The starting design was a 63-residue minibinder, made of two helices with a short strand between them, set against an HU domain-containing protein from Bacteroidia. All structures and effects on binding described here came from computational prediction, not measurement.

Target sequence: MSLQYKIISTIKRGQTGDNERIWFPKLTGSRKIELQQVAEIMEKRSTASEADIQVVITGLVNLIPELLLDGNTVKIDNFGSFRLHAKVSTEDSPDKVTSRNINDLRISFLPDKRIKQALKRANFKKKKE

Starting binder sequence: SPSSLSRIKKILLLVIIGLLIWMYRKNNEDGRDDEDEFVVTMEEWREGLQAGAAFAEEQLAAQ

Predicted structure:
């Protein structure tokens, strides 16, 4: 199973301050996986009556990357979605773009607007005292 | 079973919340100005999940 990409462009300011069009690959997703489905897969892959947190941790470490690498996004209702983020190198024409322009794959989360506000208010400094 | 699935979903949510707090903080420390996405490497994914687990344990213990 391989990841799919399309070739897109954007305008970037050049060294002299001139605008130039650069071209790069962008990963494409084919299917959304919801949190309920993730939980169901994790339950099937384990005998999960014991140490439920351990089941979740083992599952998330492996399952989320597995689903993303299979070309899916993982949607968390009311929170946002996980997807692959490609670190790319750019070209000056679309003819030059290949999969070699994908330098690294990372995991990104695109949060809903209200989640961004809640995360800014999170009090995780409480333990420093 | 349905009750086992419900417990897994609850723990998943708590771990994900803790993970998202960690990802947000990690991106802030890197000086990210544009906040559209929180991005981590595959190695940071594992680290963030450990933080998410700690958050979930703390929340469950407070009940």
């Amino acid at each position: 199973m391989s990841l799919q990409y399309k070739i897109i462009s954007t305008i970037k300011r050049g060294q002299t301050g001139d605008n130039e069009r650069i071209w790069f690959p962008k990963l494409t997703g084919s299917r959304k996986i919801e949190l309920q489905q993730v939980a169901e897969i994790m339950e099937k892959r384990s005998t999960a009556s014991e140490a439920d947190i351990q089941v979740v941790i083992t599952g998330l470490v492996n399952l989320i990357p597995e689903l993303l690498l299979d070309g899916n996004t993982v949607k968390i209702d009311n929170f946002g979605s996980f997807r692959l983020h490609a670190k790319v190198s750019t070209e000056d024409s679309p003819d030059k773009v290949t999969s070699r322009n994908i330098n690294d794959l990372r995991i990104s989360f695109l949060p809903d607007k209200r989640i961004k506000q809640a995360l800014k208010r999170a009090n995780f400094k409480k333990k420093k005292e | 079973s349905p009750s086992s699935l419900s417990r897994i979903k609850k723990i998943l949510l708590l771990v994900i919340i803790g993970l998202l707090i960690w990802m947000y903080r990690k991106n802030n420390e890197d000086g990210r100005d544009d906040e559209d996405e929180f991005v981590v490497t595959m190695e940071e994914w594992r680290e963030g999940l450990q933080a998410g687990a700690a958050f979930a344990e703390e929340q469950l213990a407070a009940q």

The binder's first helix ran along a largely hydrophobic surface, from target A39 and V56 to target F79, F82 and F109. Its strand paired with a target strand through backbone hydrogen bonds, binder F38 to target F109 and binder V40 to target I107. The second helix lay against target I53, I57, L60 and V61. Each variant was made from, and compared with, the best design up to that point, called the reference.

The variant I21V+M42E gave a large predicted loss. In the starting design, binder I21 had rested on target F124 and binder M42 on target I107, but the variant could not be placed reliably. One mutation shortened a hydrophobic side chain and the other introduced a charge, and this comparison could not separate their effects.

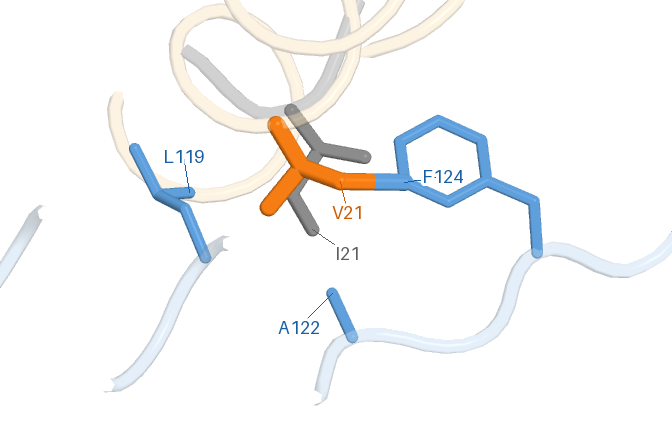
The I21V site is shown near target L119, A122 and F124, with the old side chain in gray, the new one in orange and target residues in blue. These views use one predicted model apiece and draw its polar contacts as dashes; the text counts only contacts that most of the models share.

V39P left predicted binding about the same and was not kept. The valine had lain against target H85, R106 and S108, whereas proline only grazed target R106, I107 and S108. Proline often disrupts strands because it lacks a backbone NH. It may have been tolerated here because the hydrogen bonds to the target came from its neighbours.

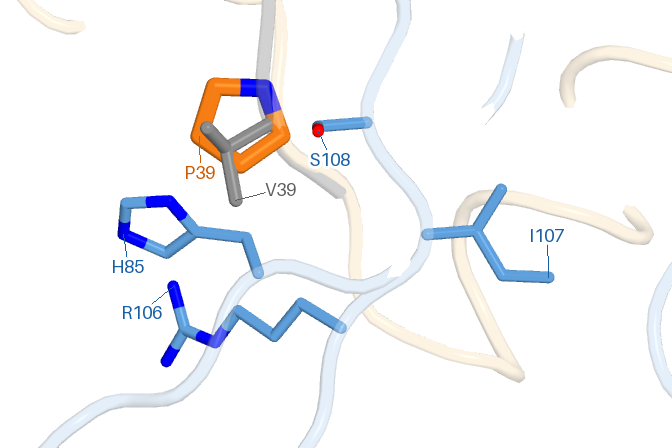
V39P is shown beside target H85, R106, I107 and S108.

L20F+L49E was expected to hurt binding greatly. Binder L20 had contacted target F82 and F109, and binder L49 target L60 and V61; with both replaced, no dependable arrangement of the complex emerged. Crowding by the phenylalanine ring, the cost of burying a glutamate, or both could have been responsible.

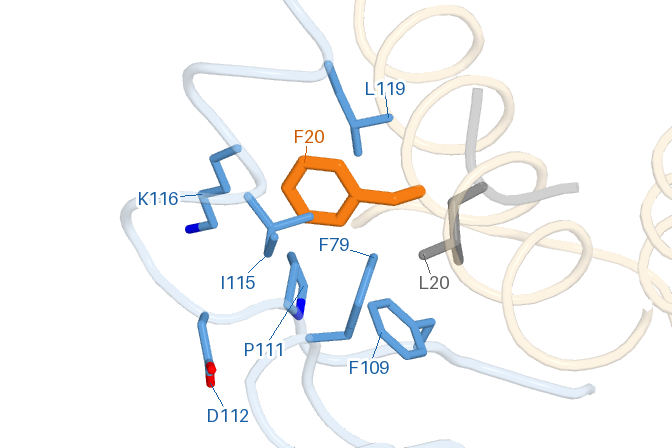
L20F is shown near target F79, F109 and L119, with the variant laid onto the reference pose.

L20V brought a predicted gain and became the reference. Valine kept the contact with target F109 and exchanged target F82 for F79, while binder I16 reached target F82 and binder M23 reached target F109. A smaller side chain may have let the helix settle more snugly against these aromatic rings.

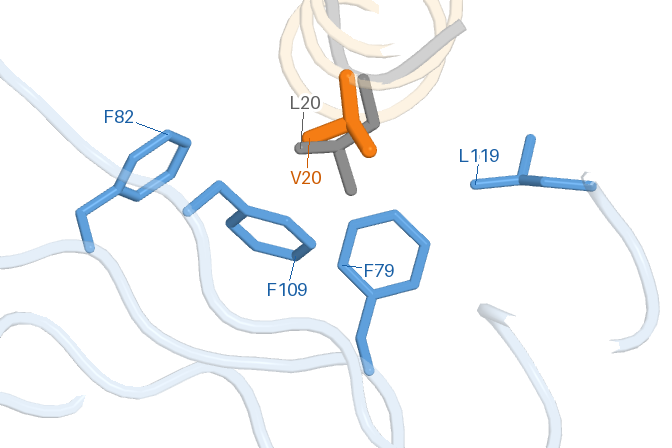
L20V is shown among target F79, F82, F109 and L119.

With W45F, predicted binding hardly moved, and the reference stood. Phenylalanine could not make the tryptophan's hydrogen bond to the backbone of target L60, but it preserved the packing against target I64, P65, F82 and I107. This suggested that the hydrogen bond was dispensable as long as a ring filled the site.

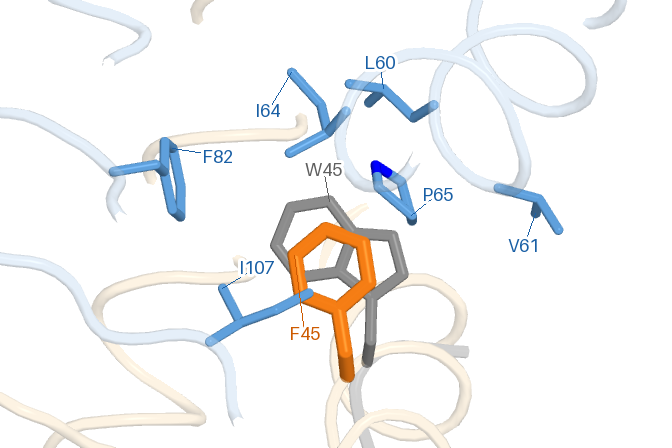
W45F is shown with target L60, I64, P65, F82 and I107.

V40L produced a predicted loss. Its backbone hydrogen bond to target I107 survived, but nearby the salt bridge from binder D36 to target K116 disappeared, as did contacts from binder F38 to target L119 and binder V39 to target S108. Valine, branched at its beta carbon, suits a strand, and the longer leucine may have nudged this segment out of position.

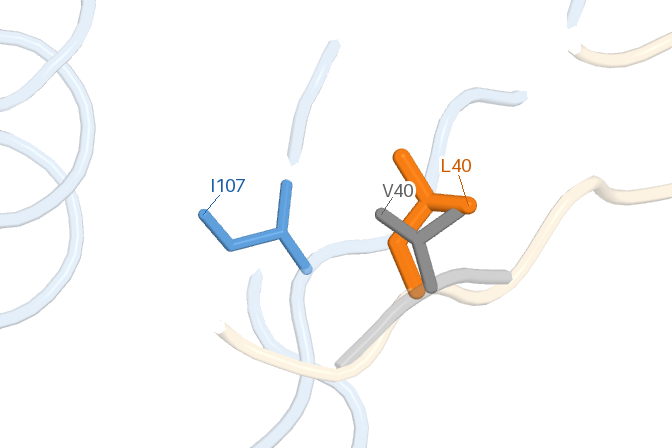
V40L is shown next to target I107.

L60Y made no appreciable difference to the prediction and was set aside. Binder L60 had touched target I53, while the tyrosine found no stable partner. That contact, near the binder's C-terminus, apparently contributed little.

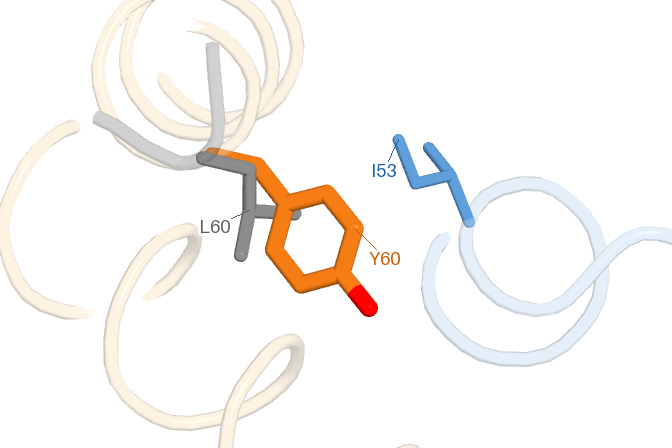
The binder mutation L60Y is shown with target I53.

L49V was expected to help, and it joined L20V in the reference. Valine retained the contacts with target L60 and V61 and added target I57. Elsewhere, binder V20 picked up target F82, although a few contacts lapsed, including that of binder W45 with target P65. The compact side chain seemed to fit this aliphatic face of the target helix more closely.

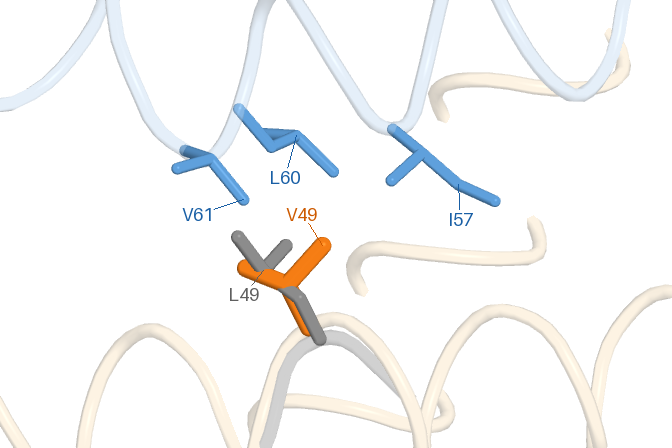
L49V is shown against target I57, L60 and V61.

For W45A, the result was a predicted loss. Tryptophan had spanned target L60, I64, F82 and I107 and donated a hydrogen bond, whereas alanine merely brushed target I107. Since phenylalanine had been tolerated without that bond, the missing hydrophobic bulk was the likelier cause.

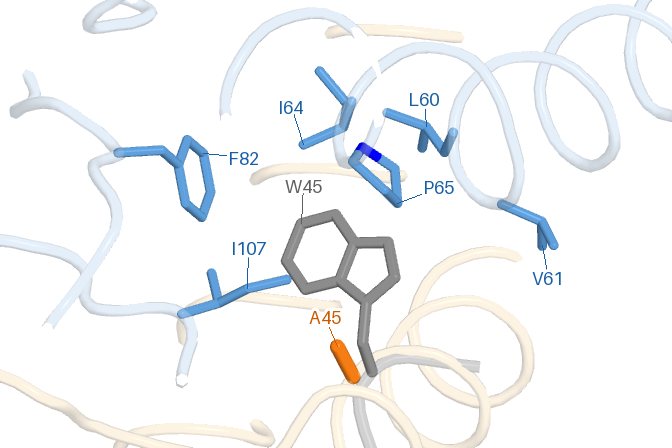
W45A is shown amid target L60, I64, F82 and I107.

M42I was predicted to be neutral, so methionine stayed. Both side chains leaned on target I107, consistent with a site that accepted hydrophobic residues of similar size but different shape.

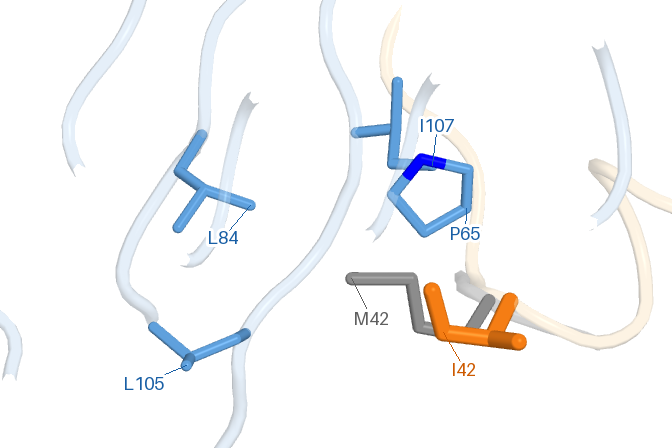
The binder mutation M42I is shown near target P65, L84, L105 and I107.

E35D was expected neither to help nor to hurt and was not adopted. The backbone hydrogen bond between binder E35 and target K116 gave way to a marginal contact. Aspartate preserved the negative charge, and that particular bond from the loop appeared to matter little.

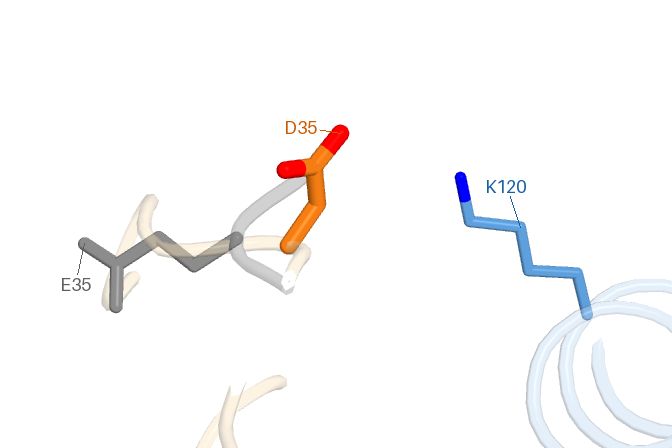
E35D is shown with target K120.

L13F+R25M yielded a predicted gain, and both mutations were carried forward. Binder L13 had scarcely reached target L35, but the phenylalanine settled against target I76 and F79. Binder position 25 had no consistent target contact as either arginine or methionine. The new aromatic packing offered a plausible explanation, although neither mutation was tested alone and the gain could be assigned only to the pair.

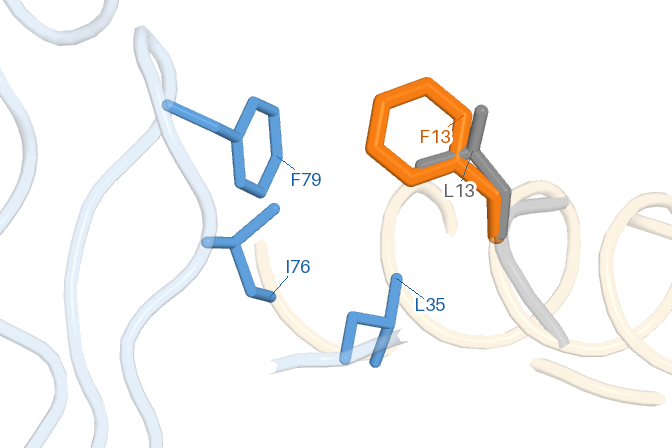
L13F is shown beside target L35, I76 and F79.

I8W was expected to hurt. Isoleucine had sat against target A39, M42 and E43, and tryptophan kept only the latter two. Binder L5 also lost target A39 and E40, and binder S1 lost its hydrogen bond to target E43. The bulky ring probably levered the start of the helix away from the target.

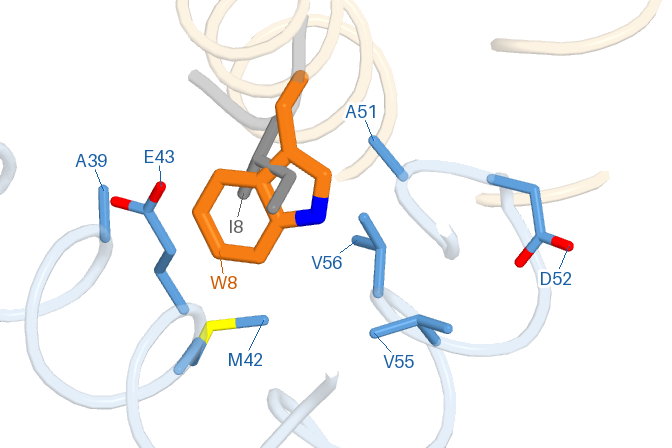
I8W is shown with target residues including A39, M42, E43 and V56.

L5S+V39P led to a large predicted loss. Binder L5 had covered target A39, E40 and E43, and binder V39 target H85, R106 and S108, but the variant had no trustworthy pose. Because V39P alone had been neutral in an earlier background, suspicion fell on replacing the leucine with a small polar serine, or on weakening two separate parts of the interface at once.

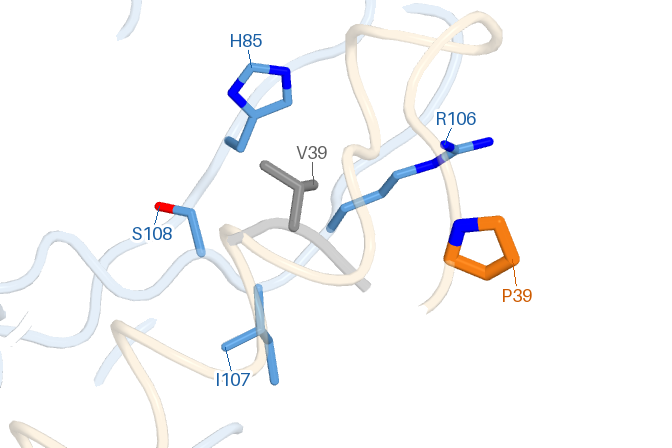
V39P is shown by target H85, R106, I107 and S108, with the variant superimposed on the reference pose.

Y24E+V49M was expected to hurt substantially. Binder Y24 had contacted target L119 and N123, while glutamate only skimmed L119. Methionine at binder position 49 held target L60 and V61 but gave up I57, and the distant salt bridge from binder R7 to target D52 was also lost. Both the removal of an aromatic surface and the return to a longer side chain at position 49 could have contributed.

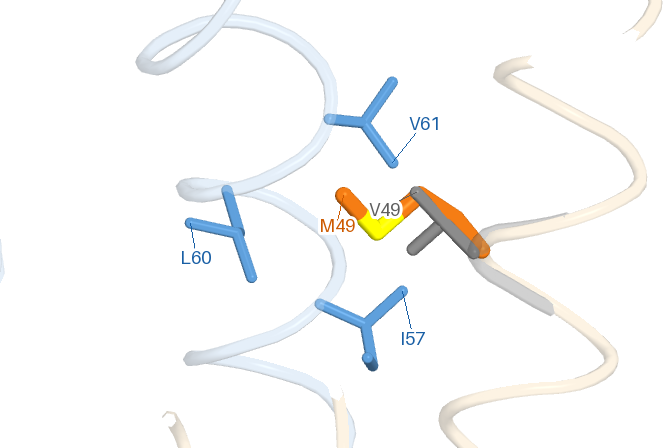
V49M is shown against target I57, L60 and V61.

R46V came out as a predicted loss. Arginine had packed against target V61, which valine hardly reached. Although charged at its tip, arginine has a long nonpolar stem that may have supplied this contact. Valine's lower preference for helices could also have played a part.

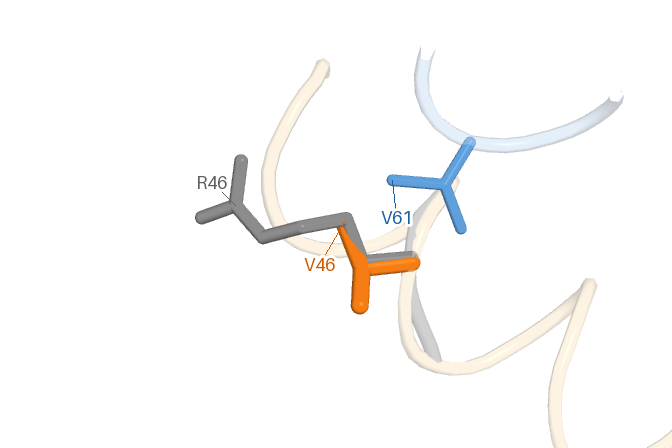
R46V is shown next to target V61.

S1Y was expected to hurt binding. The backbone hydrogen bond between binder S1 and target E43 vanished, and tyrosine made no lasting contact in its place. Serine often stabilises the beginning of a helix, so it may have helped hold the backbone where that bond could form.

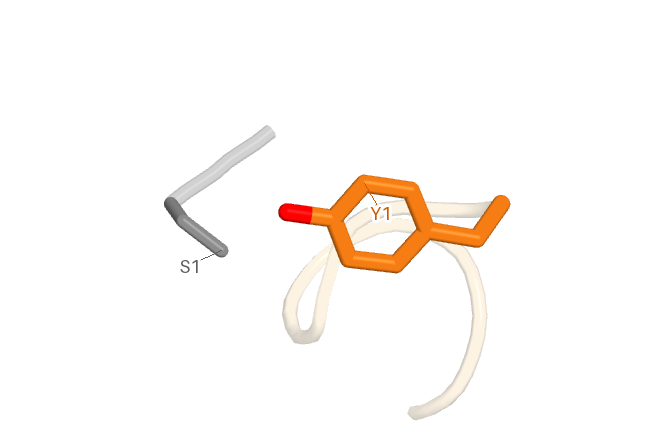
S1Y is shown with the old binder laid onto the new pose and no target residue close enough to draw.

L12I resulted in a predicted loss. Leucine had nestled among target L35, A39, M42, V56 and L60; isoleucine kept all but L60, and binder V20 lost touch with target F82. The two side chains are isomers, so shape was the probable issue, with branching nearer the backbone filling this pocket less well.

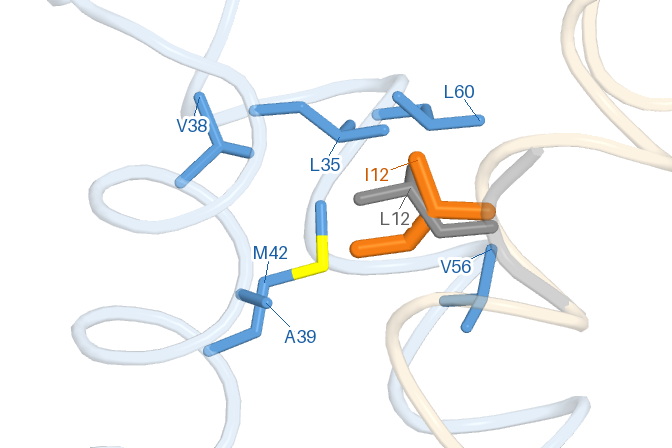
L12I is shown among target L35, A39, M42, V56 and L60.

M42E on its own caused a large predicted loss. Binder M42 had rested on target I107, and with glutamate the complex could no longer be modelled with confidence. As isoleucine had been tolerated, the likely problem was a charge in a hydrophobic site. This mutation was enough to account for the outcome of I21V+M42E, leaving the effect of I21V unknown.

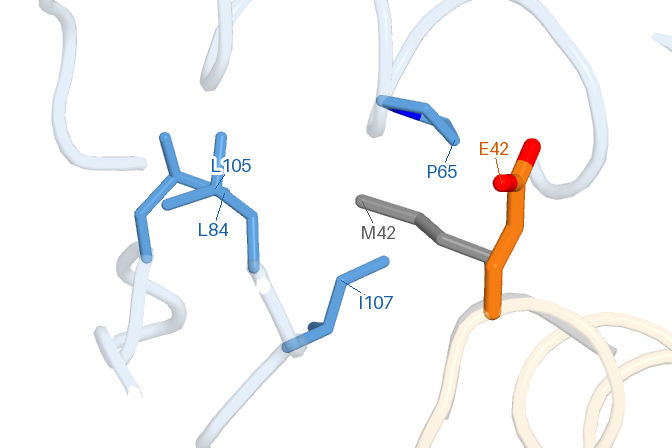
The binder mutation M42E is shown near target P65, L84, L105 and I107, with the variant placed on the reference pose.

The best design overall carried L13F+L20V+R25M+L49V. It showed a large predicted gain over the start, and its interface was modelled with confidence.

Final binder sequence: SPSSLSRIKKILFLVIIGLVIWMYMKNNEDGRDDEDEFVVTMEEWREGVQAGAAFAEEQLAAQ

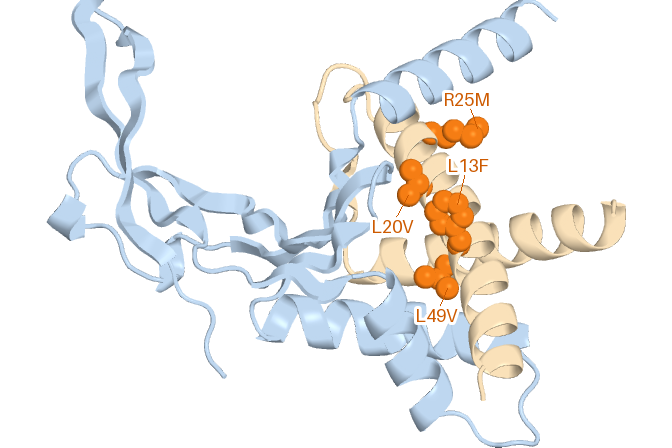
The whole final complex is shown with the target in pale blue, the binder in pale orange and the side chains that differ from the start as orange spheres.

Against this target, the predictions favored a long hydrophobic interface with each side chain sized to its site. On the binder's first helix, that meant L5, I8 and L12 against the target helix bearing A39, and a compact valine at position 20 against target F79, F82 and F109. Phenylalanine at binder position 13 and tyrosine at 24 extended this surface, although the evidence for them, as for L5, came only from paired mutations. On the second helix, the preferred residues were methionine or isoleucine at 42, an aromatic ring at 45, arginine over valine at 46, and valine at 49.

The modelled interface also retained the binder strand paired with target I107 and F109, with valine preferred to leucine at binder position 40. Polar contacts lined the edges, from binder S1 to target E43, binder R7 to target D52, and binder D36 and E37 to target K116 and R83, respectively. Binder positions 35, 39 and 60 tolerated the single mutations tried. The predictions disfavored bulky rings at binder positions 1 and 8, isoleucine at 12, loss of the ring at 45 and, most strongly among the single mutations, a negative charge at 42.